Editing a nanobody against a molybdopterin synthase subunit

The target is the bacterial molybdopterin synthase sulfur carrier subunit.

Target sequence: MVKIKLKIISYLIYHSGFSEKDLELPQSITMEELLSKINLKKQFPLVVIRNGEKINSTDKIEDGDRIVIAPFFSGG

Starting nanobody, numbered sequentially rather than by an antibody scheme: QVQLVESGGGLAKPGGSLRLSCVATGTIDNILVMGWYRQAPGKDRELVAEIISGRRPVYADSVKGRFTISRDDAKNAVYLQMSDLKSEDTAVYYCNIIRLLVVGGLYDFGAYWGQGTRVTVSS

Modelled complex:
């Protein structure tokens, strides 16, 4: 059983339907799998922060992780 | 110790206008996002408009062309000019401010919400 804390930032809340959520999973999943579960597929320009560090699509989400999902801020 | 002080809500007739204001008090720096959300009875909270620092505003489709968001970074304030109001705009409107601090390669997002200001549009 994997239990994580999710926080969704900015306009992504409109797509996820929530700003914060505790999520329970039967097993560890990847970043990509998590985004699919919460309706934030990678077609959105976003970044995922796990415990303060950026992660990529194949990185695993593990028990106790604090996940922040935010819009990609590089621009200009 | 950051507080968001919202004002400008109230009663309006269809076709009318209101201007919402939100000012952050206390010590806050590195503000990245300022925006407005709303929640009507029995519905989920939804985005109305937001400004990410250095980018053009983003609006929900339902308010495009009628609402205008602006921010004053010197005052840590965000505003929502609402025009051509409709009954469907009736909701509690919440101010949202996001800060981002990066220290030693670690990303620390802070999210602040106001208490809400009620907007009622009725004939």
């Amino acid at each position: 059983m994997v239990k994580i804390k999710l926080k969704i930032i900015s306009y992504l809340i409109y797509h996820s339907g929530f700003s914060e959520k505790d999520l329970e999973l039967p097993q560890s999943i990847t970043m990509e799998e998590l985004l699919s579960k919460i309706n934030l597929k990678k077609q959105f320009p976003l970044v995922v922060i796990r415990n303060g560090e950026k992660i990529n699509s194949t990185d695993k989400i593990e028990d106790g992780d604090r996940i922040v999902i935010a819009p990609f801020f590089s621009g200009g | 110790q950051v507080q968001l002080v919202e004002s400008g809500g109230g009663l309006a007739k269809p076709g009318g206008s209101l201007r919402l204001s939100c000012v952050a008090t206390g010590t806050i720096d590195n503000i990245l996002v300022m925006g407005w959300y709303r929640q009507a009875p029995g519905k989920d909270r939804e985005l109305v408009a937001e400004i990410i620092s250095g980018r053009r505003p983003v609006y929900a489709d339902s308010v495009k062309g009628r609402f205008t968001i602006s921010r004053d970074d010197a005052k840590n304030a965000v505003y929502l000019q609402m025009s051509d109001l409709k009954s469907e705009d009736t909701a509690v409107y919440y101010c949202n401010i996001i800060r981002l601090l990066v220290v030693g390669g670690l990303y620390d997002f802070g999210a602040y919400w106001g208490q809400g200001t009620r907007v009622t549009v009725s004939s």

All structures and outcomes here are computed predictions, untested by experiment.

Problem: The starting nanobody, our working design, has no reliable pose, so its Ile52 (CDR2) and Tyr107 (CDR3) have no known partners. Explain whether the I52S, Y107W variant gains or loses predicted affinity.

Solution: It loses predicted affinity. One side chain becomes small and polar, the other bulkier, but the pose stays uncertain and neither can be singled out.

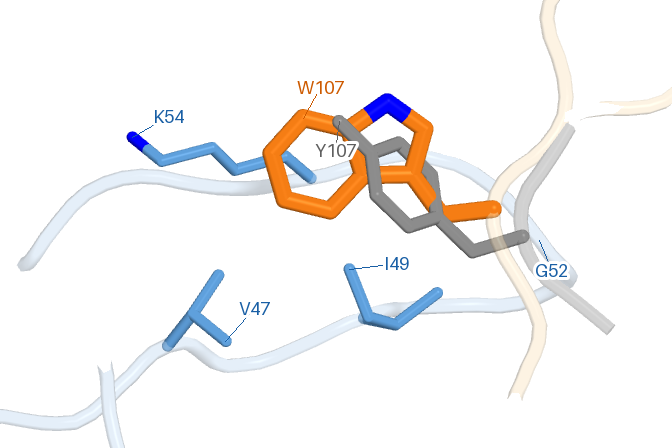
Y107W near target Val47, Ile49, Gly52 and Lys54, with the old side chain gray, the new one orange and target residues blue. The close-ups each come from a single predicted structure, whose polar contacts are dashed; the text counts only contacts that most of the models share.

Problem: Binder Glu50 (CDR2) and Leu106 (CDR3) also lack assignable contacts. Evaluate E50K with L106S: is the predicted binder better, worse or equivalent?

Solution: A worse binder is predicted. The edits reverse a charge and remove a hydrophobic side chain, with no dependable pose to show which matters.

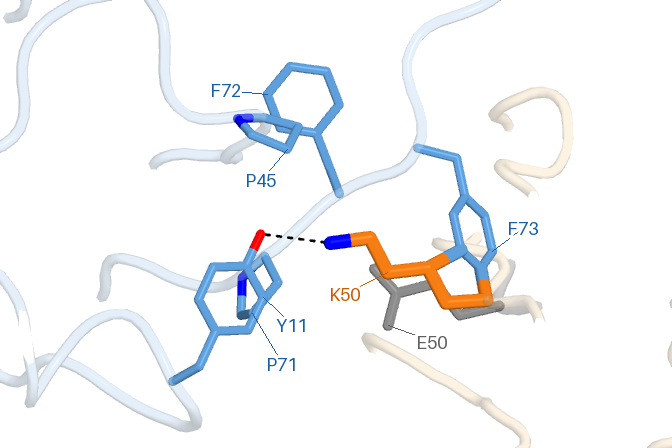
E50K near target Tyr11, Pro45, Pro71, Phe72 and Phe73, with the old binder laid onto the new pose.

Problem: R55M removes a charge from CDR2, and I98F adds a ring to CDR3, both at sites without established contacts. Is the pair a predicted upgrade?

Solution: No, a downgrade. The extra hydrophobicity brings no convincing placement on the target.

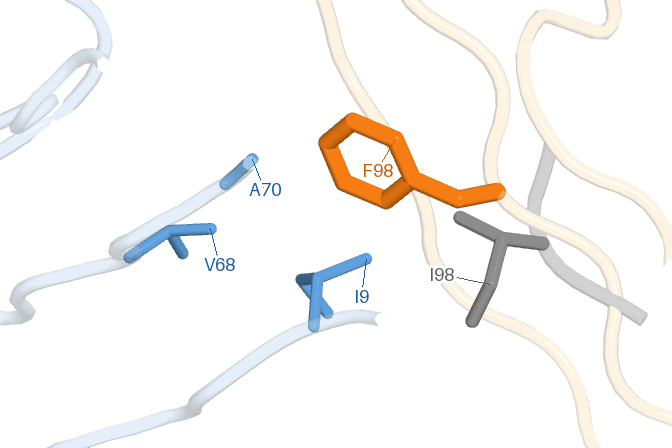
I98F near target Ile9, Val68 and Ala70.

Problem: Binder Gly105, in CDR3, has no known partner. Does G105Q gain or lose predicted affinity?

Solution: It loses predicted affinity. Glutamine may restrict a loop shape that glycine allows, though the unsettled pose cannot confirm this.

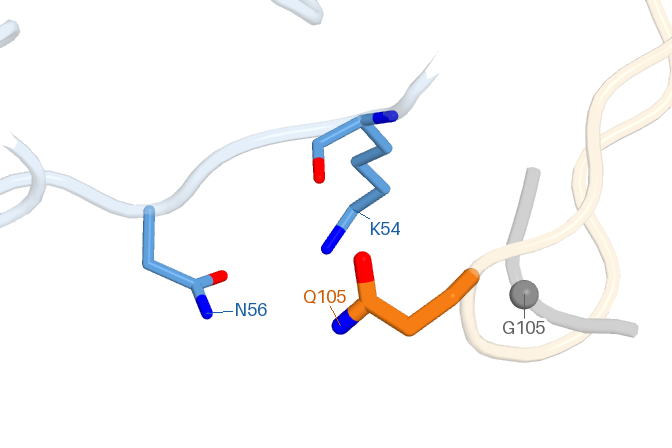
G105Q near target Lys54 and Asn56, with the old binder laid onto the new pose.

Problem: Evaluate R55M with Y107Q, which trades an aromatic ring for an amide, again without contacts to consult. Is the predicted binder better, worse or equivalent?

Solution: Worse, and the pose remains doubtful. Both variants containing R55M fall behind, but each includes another edit that could be responsible.

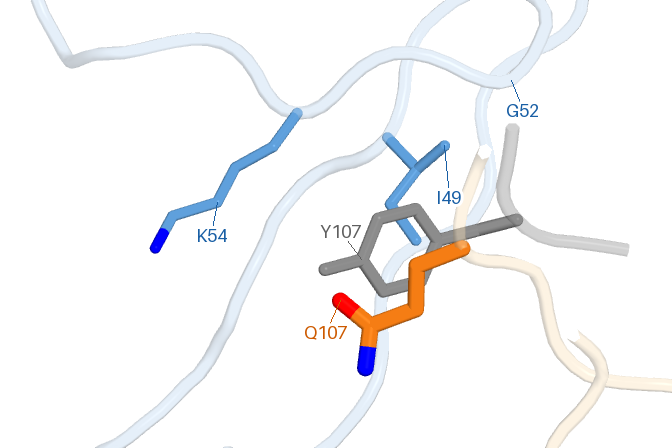
Y107Q near target Ile49, Gly52 and Lys54.

Problem: L32W and R55Y put aromatic rings in CDR1 and CDR2, replacing residues with no defined partners. Is this a predicted upgrade?

Solution: No, a downgrade. Large rings offer packing surface but need room, and no trustworthy fit emerges.

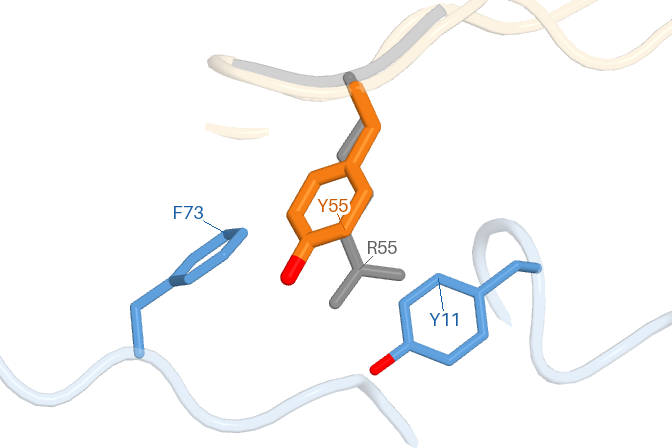
R55Y near target Tyr11 and Phe73, with the old binder laid onto the new pose.

Problem: E50D shortens an acidic side chain, and I98L moves a branch point, where contacts are still unknown. Does the variant gain or lose predicted affinity?

Solution: It loses predicted affinity. Both edits are conservative, and without a credible pose the loss goes unexplained.

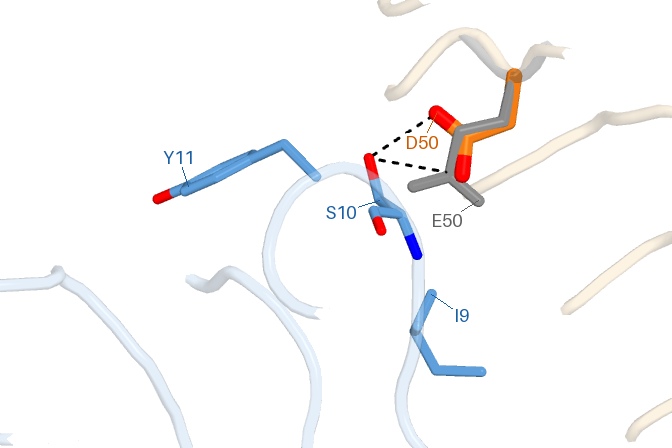
E50D near target Ile9, Ser10 and Tyr11.

Problem: Binder Val102, in CDR3, has no established contact. Evaluate V102R: is the predicted binder better, worse or equivalent?

Solution: Better, and it becomes the working design. A credible pose appears, with binder Arg102 grazing target Gly76, the last residue of the chain. Arginine's reach and positive charge may suit that terminus, although so light a contact hardly explains the whole change.

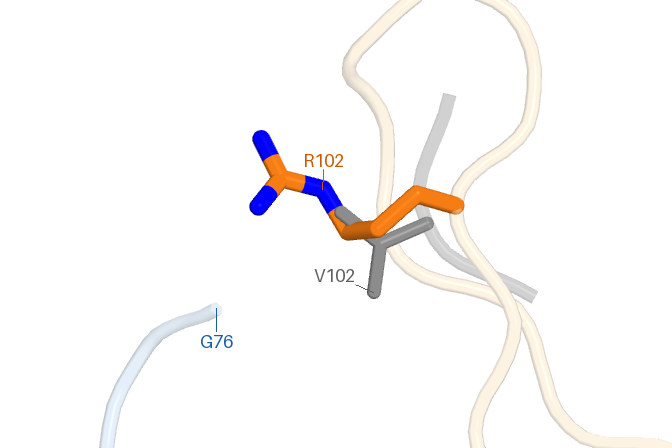
V102R near target Gly76.

Problem: In this pose, binder Leu100 (CDR3) rests against target Phe73. Is L100I a predicted upgrade?

Solution: No, more of a sidegrade, so the working design keeps leucine. Isoleucine meets the same ring, suggesting that either hydrophobic shape serves here.

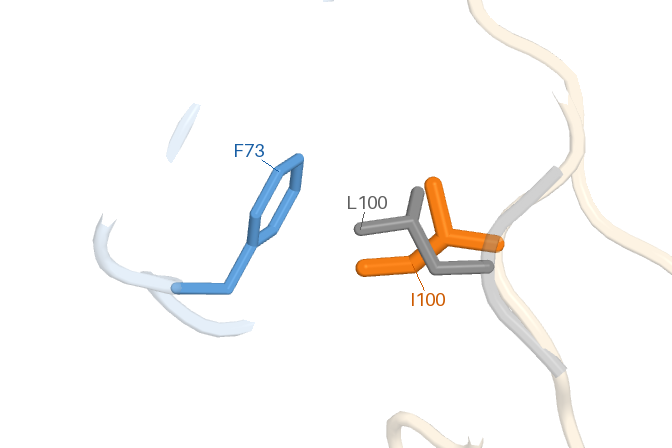
L100I near target Phe73.

Problem: Now pair L100I, beside target Phe73, with I52V. Binder Ile52 lies against target Tyr11 and Pro71. Does the variant gain or lose predicted affinity?

Solution: It gains predicted affinity, and both edits join the working design. Both positions keep their partners, while binder Arg102 adds a hydrogen bond to the target's Gly76 backbone. Since L100I alone changes little, the gain probably comes from I52V or the combination. The smaller valine may let the surfaces settle together while staying hydrophobic.

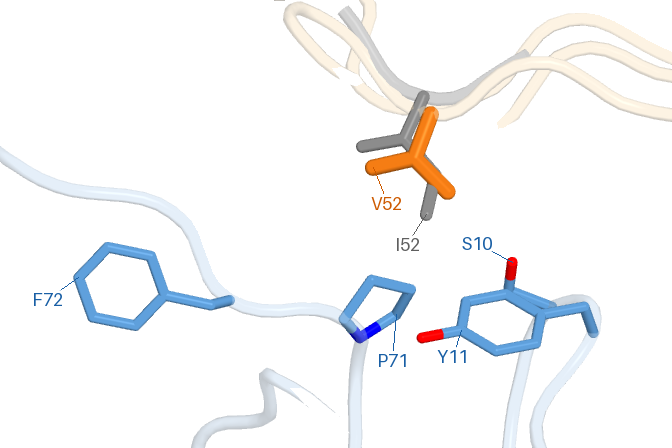
I52V near target Ser10, Tyr11, Pro71 and Phe72.

Problem: Binder Val33 (CDR1) only brushes target Ser10, and binder Val103 (CDR3) makes no lasting contact. Evaluate V33A with V103P: is the predicted binder better, worse or equivalent?

Solution: Better, so both edits are carried forward. Binder Ala33 still just brushes target Ser10, and Pro103 stays off the target. Elsewhere, the binder's framework Leu47 gains packing on target Tyr14, while binder Ile98 loses it on target Ile9. A trimmed side chain or a stiffer loop may shift the fit, but the two effects cannot be separated.

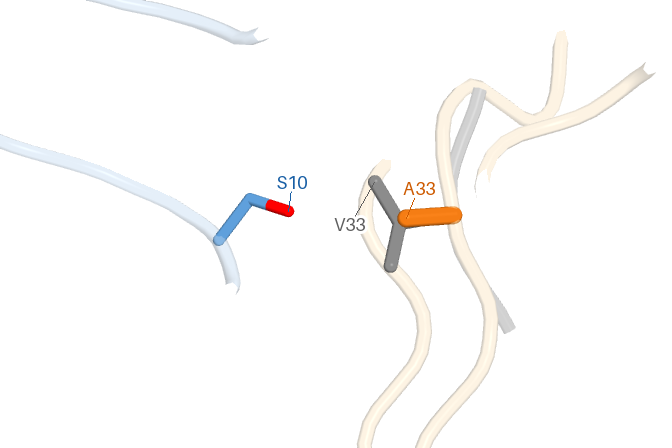
V33A near target Ser10.

Problem: Binder Leu32, in CDR1, presses against target Phe73. Is L32I a predicted upgrade?

Solution: No, a large downgrade, and the pose becomes unreliable. Isoleucine matches leucine in size but branches next to the backbone, which may disturb the loop or the fit against the ring. The swap tolerated at binder position 100 is costly here, beside the same target residue.

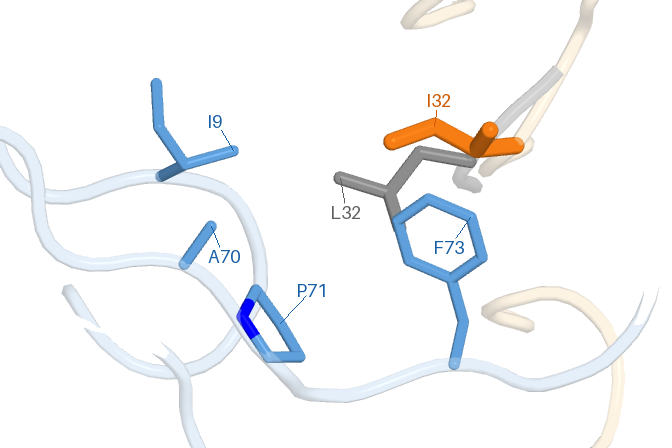
L32I near target Ile9, Ala70, Pro71 and Phe73.

Problem: Binder Arg55 lightly touches target Pro45 and Phe72. Binder Tyr107 packs against target Ile49, Lys54 and Phe73, and forms a backbone-to-backbone hydrogen bond with target Gly52. Does R55D with Y107V gain or lose predicted affinity?

Solution: It loses predicted affinity, and both edits are dropped. Binder Asp55 holds no steady contact. Val107 keeps target Ile49 and the backbone bond but gives up Lys54 and Phe73. Binder Phe109 also loses target Ile49, although binder Ile98 regains target Ile9. Both replacements probably lack reach, and either could account for the loss.

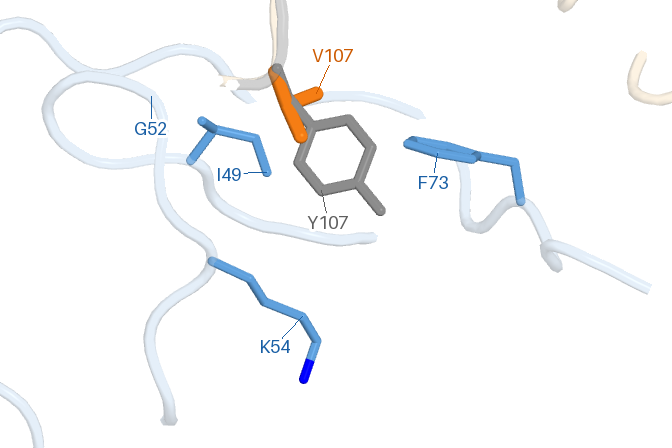
Y107V near target Ile49, Gly52, Lys54 and Phe73.

Problem: Binder Met34, in CDR1, makes no sustained contact with the target. Evaluate M34E: is the predicted binder better, worse or equivalent?

Solution: Better, and the edit enters the working design. Glu34 also stays clear of the target, but binder Arg55 now packs against target Phe72 and hydrogen-bonds to its backbone. The benefit appears indirect, perhaps through repositioned loops; the contacts do not show how.

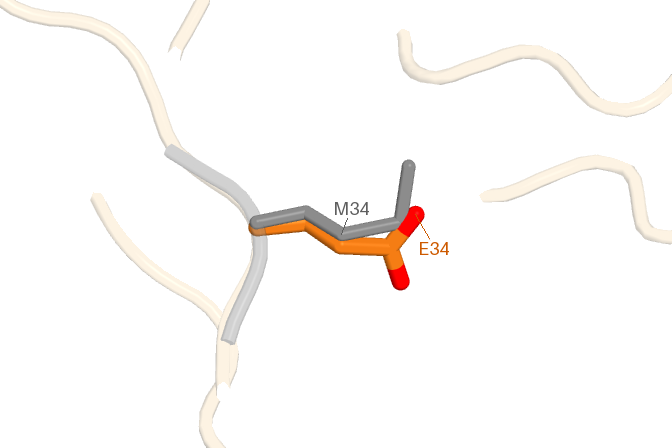
M34E, with no target residue close enough to be drawn.

Problem: Binder Val52 sits against target Tyr11 and Pro71. Binder Tyr107 retains its packing on target Ile49, Lys54 and Phe73 and its backbone bond to Gly52. Is V52S with Y107P a predicted upgrade?

Solution: No, a large downgrade, with no dependable pose left. Serine offers little hydrophobic surface, while proline removes both the aromatic ring and the backbone NH, possibly breaking the pairing with target Gly52. Either edit could do the damage.

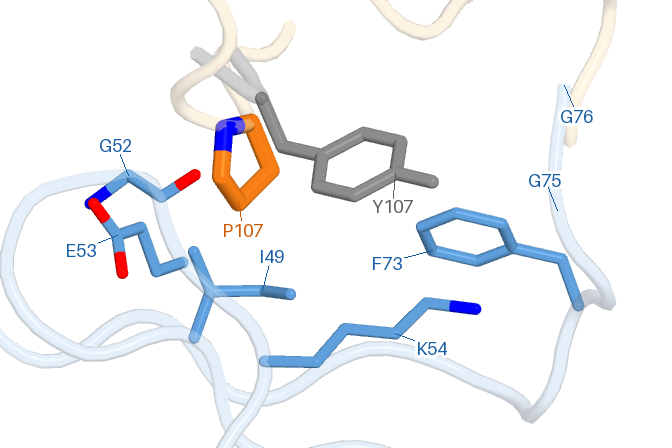
Y107P near target Ile49, Gly52, Glu53, Lys54 and Phe73, with the variant laid onto the earlier design's pose.

Problem: In CDR3, binder Ile98 leans on target Ser10, and binder Ile100 on target Phe73. Does I98L with I100P gain or lose predicted affinity?

Solution: It loses a great deal of predicted affinity, and the pose is no longer credible. Proline may distort the loop where both leucine and isoleucine fit. However, I98L also appears in an earlier losing pair and cannot be cleared.

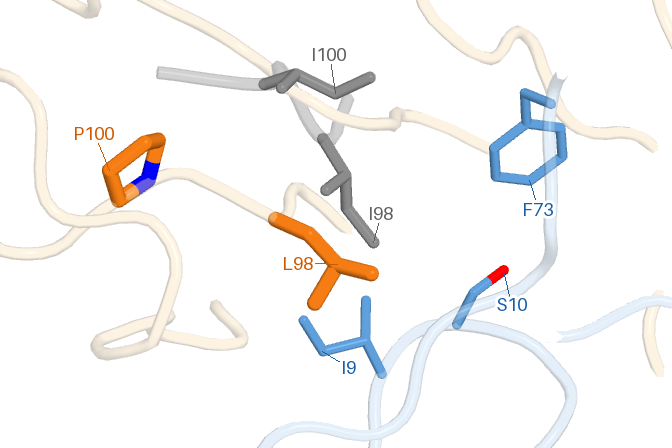
I98L and I100P near target Ile9, Ser10 and Phe73.

The best design overall carries V33A, M34E, I52V, L100I, V102R and V103P. It is predicted to bind far better than the start, with moderate confidence in its interface.

Final sequence: QVQLVESGGGLAKPGGSLRLSCVATGTIDNILAEGWYRQAPGKDRELVAEIVSGRRPVYADSVKGRFTISRDDAKNAVYLQMSDLKSEDTAVYYCNIIRILRPGGLYDFGAYWGQGTRVTVSS

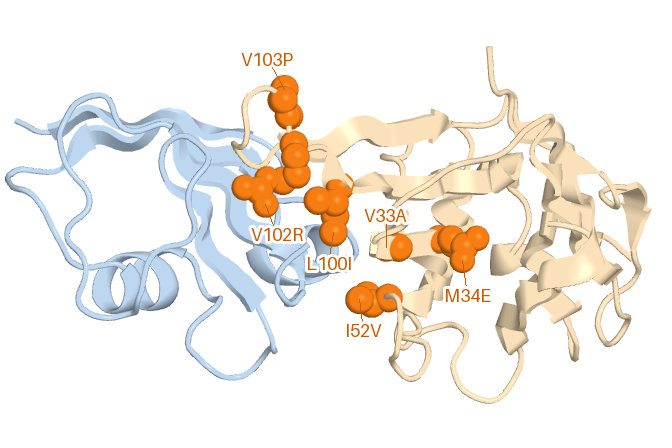
The final complex, with the target pale blue, the binder pale orange and side chains that differ from the start as orange spheres.

The predictions favor hydrophobic cover around target Phe73, supplied by binder Leu32, Ile100, Tyr107 and Phe109. Position 32 prefers leucine to isoleucine, while position 100 accepts either. The aromatic pair reaches further: binder Tyr107 meets target Ile49 and Lys54 and bonds to the Gly52 backbone, and binder Phe109 covers target Ile9, Ile49, Val68 and Ala70. Binder Leu106 rests on target Gly52 and Glu53.

Around target Tyr11, the models favor aliphatic side chains: binder Leu47, Val58 and a compact Val52, which also meets target Pro71. Binder Glu50 hydrogen-bonds to target Ser10 and the Tyr11 backbone, with binder Ile98 packing on Ser10. The framework's Leu47, Ala60 and Asp61 backbone hold target Tyr14, and the long binder Arg55 reaches target Pro45 and Phe72. Binder Arg102 and Glu34 are each favored, though neither has a firm target contact in the final model.

The predictions argue against isoleucine at binder position 32 and glutamine at 105. More tentatively, since these edits come only in pairs, they discourage serine at 52, proline at 100 or 107, and replacing Glu50, Arg55, Ile98 or Tyr107.